A binder for this site on the small subunit of assimilatory nitrite reductase from Micrococcaceae faces a mixed chemical surface. Loops present a tryptophan and prolines, while neighbouring strands offer backbone polar groups among aliphatic, hydroxyl-bearing and charged side chains. The problem is to cover such a surface without stripping water from polar groups that then find no partner.

Target sequence: MALGMTSGVAADWLPACWIDDLPIGWGQSLWLDGRQVAIFRFPDGTVHATSPACPSTGAPVMAAGIMGTRLTSEGLVHTLTGAGRKEGYRLDTGECLAPDRPRLPVHPVRVEAGRVLVGAATLQLPQE

The starting design, a 66-residue minibinder: SVPAAMKEYFAIVKAYVKFHEEGKISDEELFDRSLFNLEDLFPDVDIDEEKFYEVFDDIVEYAENQ

This is the structural model for those sequences.
């Protein structure tokens, strides 16, 4: 089946959980494909997935981060801020909101008939 | 837009209130996260923490009714 083939690269989609099992506003750590992934459900139904490790320290704490929203000139952007309230990341790209900081790796996410599917590989960004 | 941003804010506060009612977070964590989320939403606006404290019960009540 050729569903999802747009540039000749098929993402491996991993079934993660039912969206109804995710608490709104709090991150969860899930075991997927032999590693942990942090998963975040926002009130508008958007779900984001990230590496569990803080990019600057390596500590596996991102699921405990503070979820938020920032109003930008481009619209509303969902954010994740480390529990120490030092560094925030936009969740669409993983880029740190502070300059000159490492990026938080993010996975593509789809919600399909109430199922959360997480892309096995992290999103590749052109600014690398 | 500001109206859409405030809708998202109150939806997040409502989620925190639910966790607080379930005993999963403290009064302090409910307050701190709700303040942080408002500050994050409008990073160029200095939020007066004392004024926010004075109206926080009203914010919680409004969020619960959304």
């Amino acid at each position: 089946m050729a569903l999802g083939m747009t540039s000749g690269v098929a993402a491996d989609w991993l079934p993660a959980c039912w969206i109804d099992d995710l608490p709104i506003g709090w991150g969860q750590s899930l075991w997927l494909d032999g590693r942990q992934v942090a998963i975040f459900r926002f009130p508008d139904g958007t779900v984001h997935a990230t590496s569990p490790a803080c990019p600057s320290t390596g500590a596996p704490v991102m699921a405990a981060g503070i979820m938020g929203t920032r109003l930008t000139s481009e619209g509303l952007v969902h954010t994740l801020t480390g529990a120490g309230r030092k560094e925030g990341y936009r969740l669409d790209t993983g880029e740190c909101l502070a300059p000159d900081r490492p990026r938080l790796p993010v996975h593509p996410v789809r919600v399909e008939a109430g199922r959360v599917l997480v892309g096995a590989a992290t999103l590749q960004l052109p600014q690398e | 837009s500001v109206p859409a941003a405030m809708k998202e804010y109150f939806a997040i506060v409502k989620a925190y209130v639910k966790f607080h009612e379930e005993g999963k977070i403290s009064d302090e964590e409910l307050f701190d996260r709700s303040l942080f989320n408002l500050e994050d939403l409008f990073p160029d606006v200095d939020i007066d923490e004392e004024k926010f404290y004075e109206v926080f019960d009203d914010i919680v009540e409004y969020a619960e009714n959304q």

All structures and outcomes here are computed rather than measured, with each edit judged by its effect on the predicted interface. Every trial is made on the best design so far, called the baseline, and compared with it.

## Trial 1: F36L

F36L is predicted to be damaging. In the binder's second helix, Phe36 lies against target Ile66, Thr81 and Arg85. Leucine keeps Ile66 and Thr81 but loses Arg85, and a new contact between binder Arg33 and target Ile66 does not compensate. The broad aromatic ring probably covers this patch better than a smaller, branched side chain. Phe36 stays.

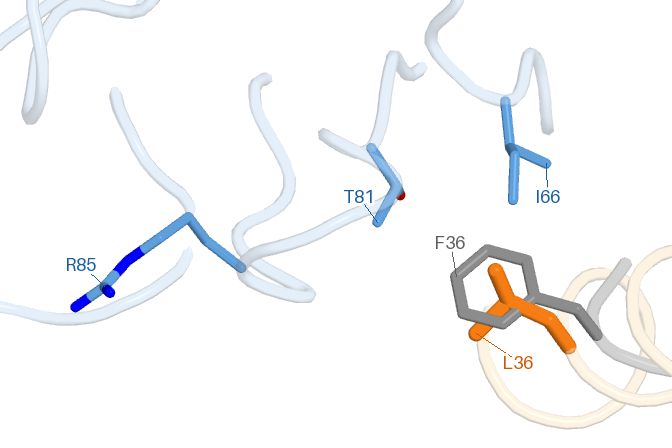
F36L beside target Ile66, Thr81 and Arg85, with the old side chain gray, the new one orange and target residues blue. Here and below, any dashes link polar atoms that lie close in one sampled model; the text goes by what most predictions agree on, which may be fewer bonds.

## Trial 2: E29M, N37I, D40T

With E29M, N37I and D40T, all in helix 2, predicted affinity falls sharply. In the baseline, binder Asn37 hydrogen-bonds to the backbone of target Met67, and binder Asp40 forms a salt bridge with target Arg70 and a hydrogen bond to Thr79. Binder Glu29 only grazes target Trp26. The variant cannot be placed reliably, but isoleucine has no polar side chain and threonine no charge, so lost polar pairing is a plausible cause.

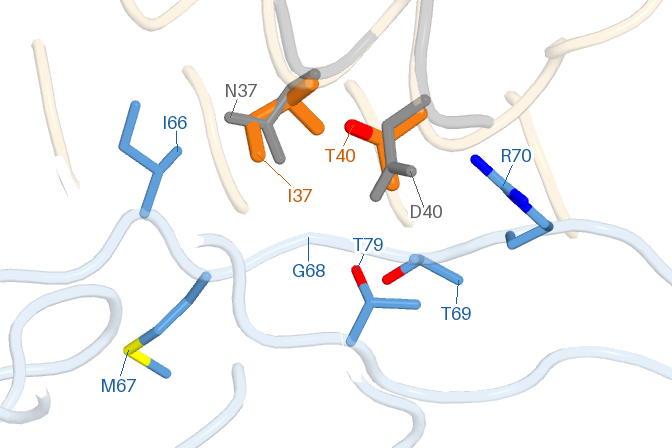
D40T and N37I overlaid on the baseline pose, near target Met67, Arg70 and Thr79.

## Trial 3: I12M

I12M is expected to enhance affinity. From helix 1, binder Ile12 touches target Pro43, whereas methionine also reaches target Gly25 and Met67. Binder Glu8 gains contact with target Thr69 as well. Being longer, unbranched and flexible, methionine seems able to fill the space between the target's loops and strand. This design becomes the baseline.

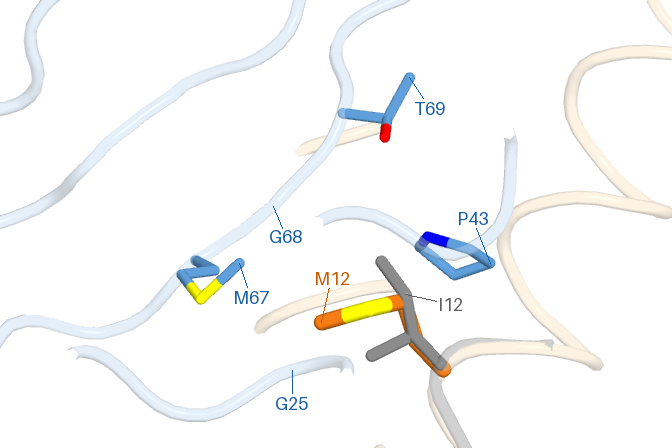
I12M among target Gly25, Pro43 and Met67.

## Trial 4: S1E, N37D

The modelled interaction gets much weaker with S1E and N37D. The binder's first residue skims target Leu71 both before and after. Binder Asp37, however, loses the hydrogen bond that asparagine makes to the backbone of target Met67. Aspartate matches asparagine in size but cannot donate a side-chain hydrogen bond, and its charge is costly to bury. That makes N37D the likelier cause, although it is not tested alone.

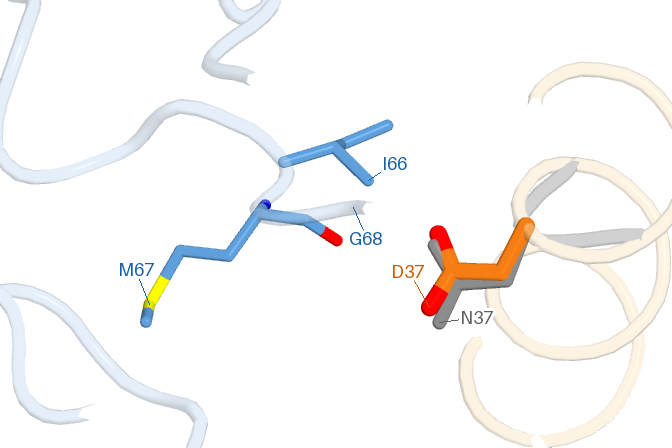
N37D next to target Ile66, Met67 and Gly68.

## Trial 5: I25P, D32Q

Together, I25P and D32Q are predicted to be severely damaging. Binder Ile25, in the loop between helices 1 and 2, rests on target Trp26, while binder Asp32 in helix 2 is only marginally in contact with target Arg85. No dependable arrangement emerges for the variant. Proline restricts the backbone and might pull the loop off the tryptophan, but this is conjecture.

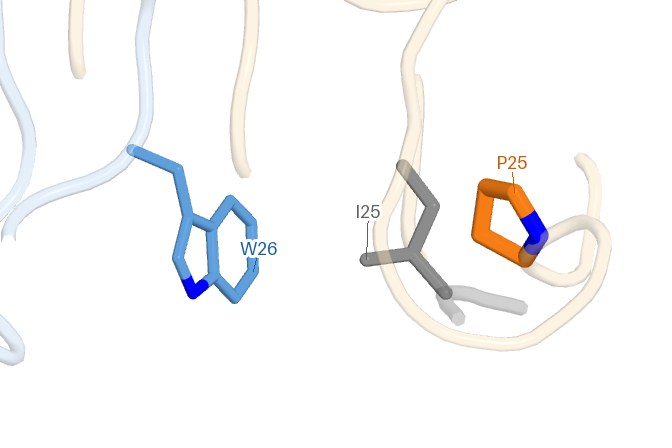
I25P superimposed on the baseline pose, with target Trp26.

## Trial 6: M12L, F19N, N37V

M12L, F19N and N37V are expected to reduce affinity greatly. Binder Leu12 meets target Pro43 and Gly68 but misses Gly25 and Met67. In helix 1, Asn19 gives up the phenylalanine's close contact with target Pro23 and Trp26. Binder Val37 touches target Gly68 in place of the hydrogen bond to Met67. Binder Glu8 and Phe42 also lose target Thr69 and Leu71, respectively. With both nonpolar and polar contacts disturbed, no single edit can be blamed.

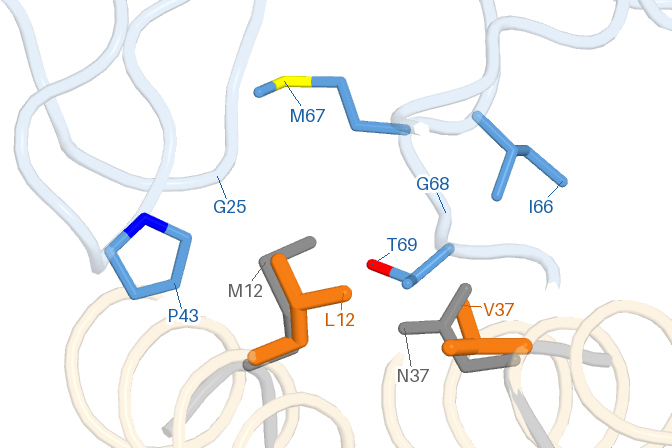
M12L and N37V with target Gly25, Pro43, Met67 and Gly68.

## Trial 7: M6F, A11M

M6F and A11M, both in helix 1, are predicted to be tolerated, with essentially no change. Binder position 6 has no persistent target contact in either form, and Met11 touches target Pro43 just as alanine does. Binder Asp40 adds a hydrogen bond to the backbone of target Thr69, without evident benefit. There appears to be room for bulk at these positions but little to gain from it. Neither edit is kept.

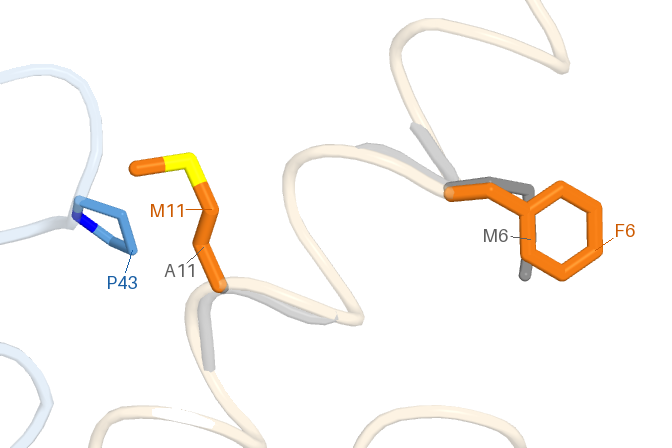
A11M and M6F, shown with target Pro43.

## Trial 8: M12S, F19M

Predicted affinity drops steeply after M12S and F19M. In the baseline, binder Met12 spans target Gly25, Pro43 and Met67, and binder Phe19 covers target Pro23 and Trp26. The variant's placement is uncertain, so its contacts cannot be read. Serine is small and polar, and methionine lacks a flat ring, so either edit could undermine the nonpolar face of helix 1.

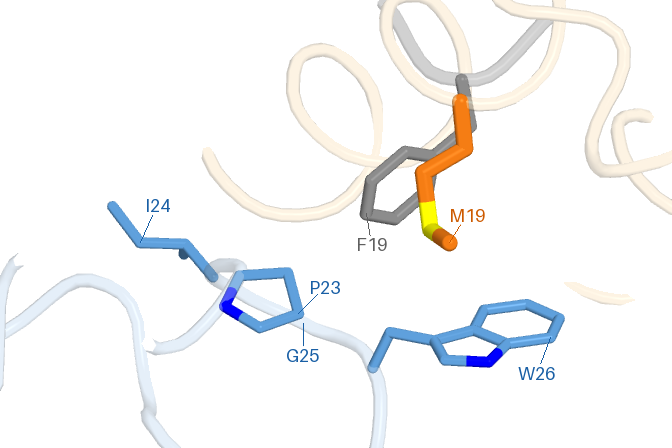
F19M beside target Pro23, Ile24, Gly25 and Trp26.

## Trial 9: E8I, L41A

With E8I and L41A, the modelled interaction gets stronger. Binder Glu8 hydrogen-bonds to target His78 but sits near the negative charge of target Asp44. Isoleucine gives up that bond and removes the repulsion, while staying against target Pro43 and Thr69.

In helix 2, Ala41 loses leucine's contacts with target Thr69 and Arg70, including a backbone hydrogen bond to Thr69, but keeps its backbone bond to target Leu71. Relief of repulsion is a reasonable explanation for the gain, though the edits are not separated. Both enter the baseline.

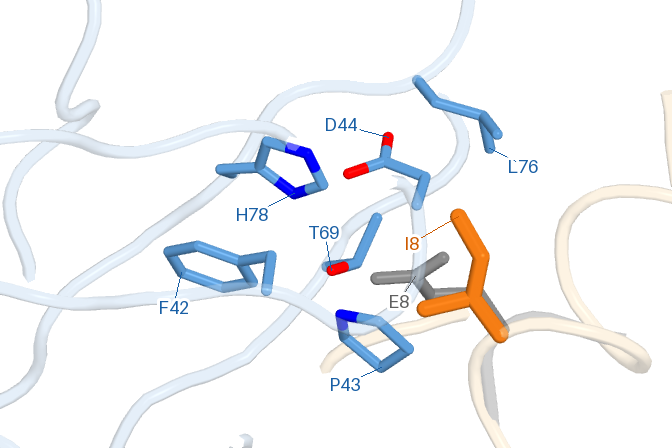
E8I among target Pro43, Asp44, Thr69 and His78.

## Trial 10: E29D, F36N, F42N

E29D, F36N and F42N bring a large fall in predicted affinity. Binder position 29 remains peripheral. Asn36 retains target Ile66 but loses Thr81 and Arg85, and Asn42, in the loop after helix 2, lets go of target Leu71. The backbone hydrogen bonds from binder Asp40 and Ala41 to target Arg70 and Leu71 vanish too, although binder Tyr16 gains a bond to the backbone of target Met67. The phenylalanines may help seat this stretch against the strand.

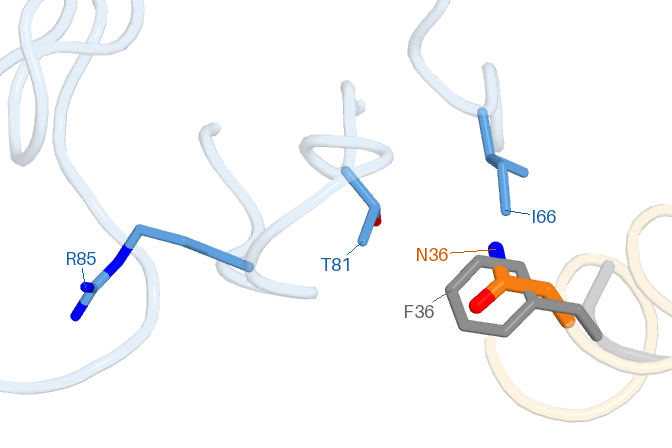
F36N facing target Ile66, Thr81 and Arg85.

## Trial 11: D40E

D40E leaves predicted affinity about where it is. Glutamate preserves the salt bridge to target Arg70 and the hydrogen bond to Thr79. The backbone hydrogen bond to Arg70 is lost, while binder Ala5 comes to rest on target Leu71. Either acid apparently reaches the same partners despite the difference in length. The baseline keeps Asp40.

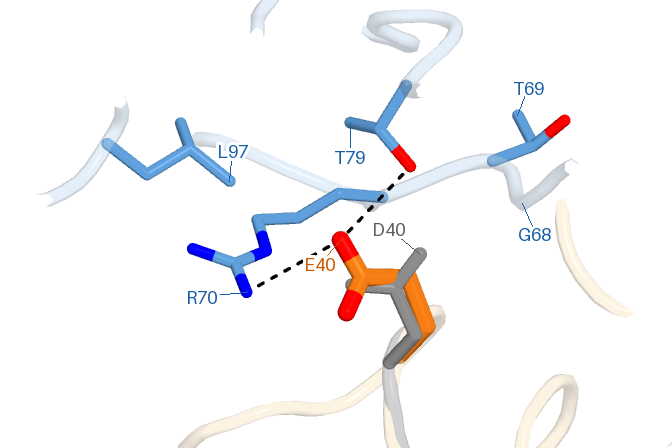
D40E near target Arg70 and Thr79.

## Trial 12: H20N

H20N is predicted to be highly damaging. Binder His20, in helix 1, makes no lasting contact with the target, and the variant has no trustworthy bound position. The contacts do not explain this result. Histidine might support the binder's own fold, a reminder that a residue outside the interface is not necessarily free to change.

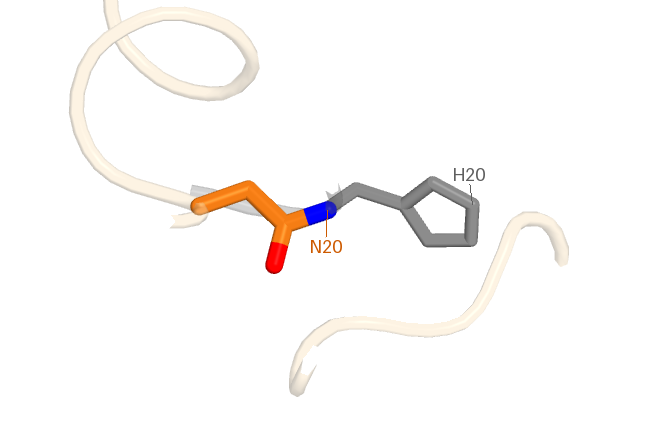
H20N overlaid on the baseline pose, with no target residue near enough to draw.

## Trial 13: A15L

A15L makes the modelled interaction far weaker. Both alanine and leucine touch target Ile24 from helix 1, but their neighbours suffer: binder Met12 loses target Met67, and binder Phe19 loses target Pro23. The larger side chain probably acts as a wedge, holding the adjacent helical turns away from the surface. Ala15 is retained.

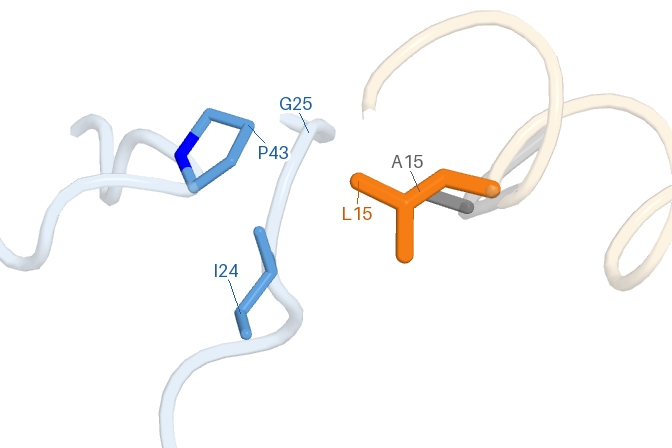
A15L with target Ile24, Gly25 and Pro43.

## Trial 14: A5V, Y9V, D40E

The combination of A5V, Y9V and D40E is predicted to be advantageous. In helix 1, Ala5 only brushes target Leu71 and Leu76, whereas valine settles against both and against Thr69. Binder position 9 has no stable target contact either way. Glu40 keeps the acid's bonds to target Arg70 and Thr79, loses the backbone bond to Arg70, and lies against Gly68 and Thr79. Binder Ala41 regains its backbone hydrogen bond with target Thr69.

Since D40E alone is neutral, valine filling a nonpolar patch is an attractive explanation, but Y9V or a joint effect may contribute. All three edits are carried forward.

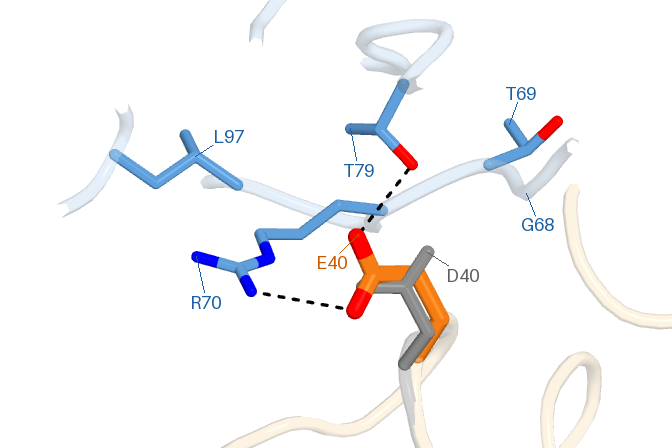
D40E alongside target Gly68, Thr69, Arg70 and Thr79.

## Trial 15: I8T, M12K

I8T with M12K is expected to reduce affinity drastically. In the baseline, binder Ile8 contacts target Pro43, Asp44 and Thr69, and binder Met12 contacts target Gly25, Pro43 and Met67. The variant's bound geometry is unresolved. Both edits add polarity, and lysine would put a charge into largely nonpolar surroundings, which is probably costly.

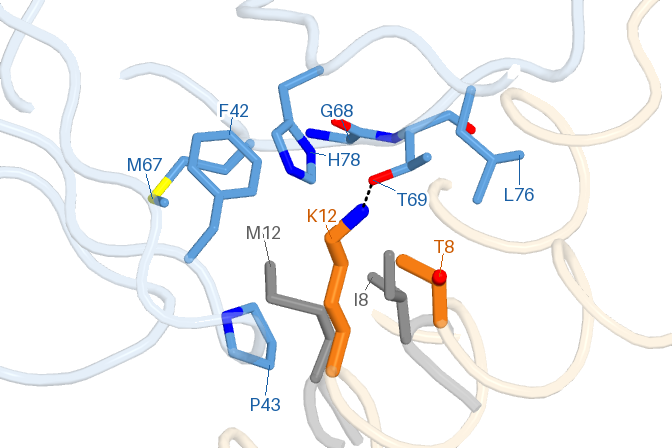
M12K and I8T near target Pro43, Met67 and Thr69.

## Trial 16: A11P, M12V

Under A11P and M12V, predicted affinity falls a long way. Binder Pro11 still touches target Pro43, and Val12 keeps target Gly25 and Pro43 but falls short of Met67. Helix 2 also loses contacts with target Ile66 and Thr79, and its backbone bond to Leu71. Proline may distort helix 1 and valine may be too short, but their shares cannot be told apart.

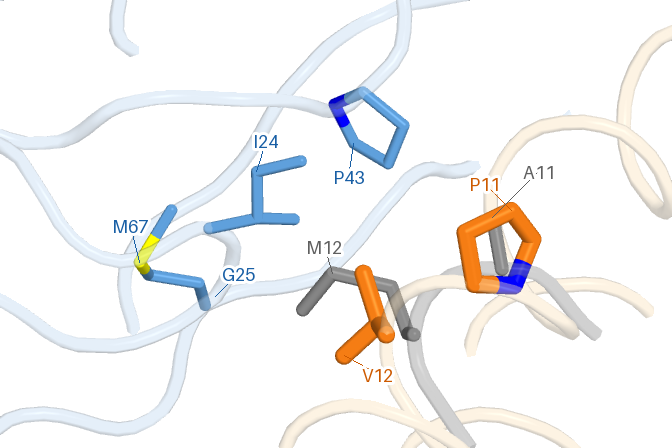
M12V and A11P with target Gly25, Pro43 and Met67.

## Trial 17: Y16E

Y16E greatly weakens the modelled interaction. Binder Tyr16, in helix 1, leans on target Trp26, and the variant cannot be positioned with confidence. Replacing an aromatic ring with a carboxylate probably removes cover from the tryptophan and leaves a charge with no partner. Tyr16 stays.

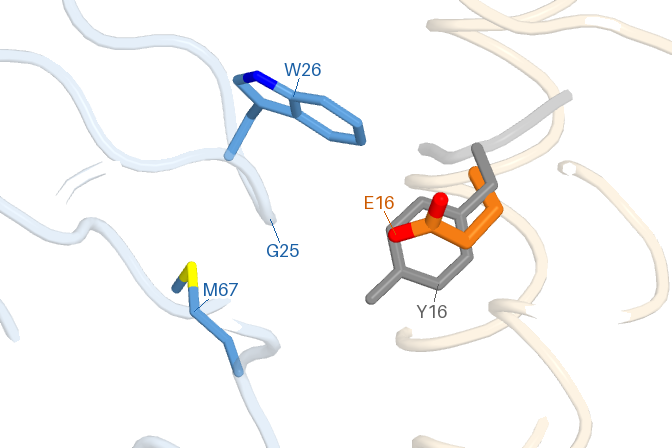
Y16E superimposed on the baseline pose, beside target Gly25, Trp26 and Met67.

## What this target wants

The best design is that of trial 14, carrying A5V, E8I, Y9V, I12M, D40E and L41A. Its modelled interaction is far stronger than the starting design's, and its interface is predicted with confidence.

Final sequence: SVPAVMKIVFAMVKAYVKFHEEGKISDEELFDRSLFNLEEAFPDVDIDEEKFYEVFDDIVEYAENQ

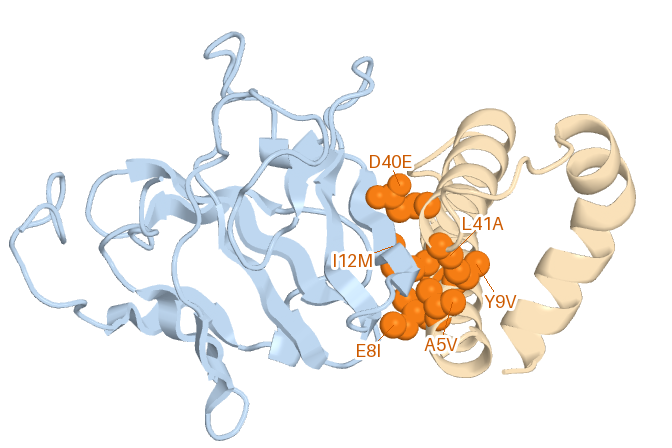
The whole final complex, with the target pale blue, the binder pale orange and side chains that differ from the start as orange spheres.

The predictions favor a nonpolar face on binder helix 1: valine at 5 near target Leu71 and Leu76, isoleucine at 8 rather than an acid beside target Asp44, and methionine at 12 reaching target Met67. Of these gains, only Met12's is isolated. They also favor a small alanine at 15, with aromatic Tyr16 and Phe19 and aliphatic Ile25 around target Trp26.

Along binder helix 2, they favor phenylalanine at 36 over target Ile66 and Thr81, asparagine at 37 bonding to the target's Met67 backbone, and either acid at 40 for target Arg70 and Thr79. Alanine suffices at 41, where the backbone makes the bonds, and binder Phe42 covers target Leu71.

Single edits argue against bulk at binder position 15, an acid at 16, asparagine at 20 and leucine at 36. Less directly, combined edits suggest avoiding proline at 11 or 25, short or charged residues at 12, replacement of Asn37, and loss of the aromatic rings at 19 and 42.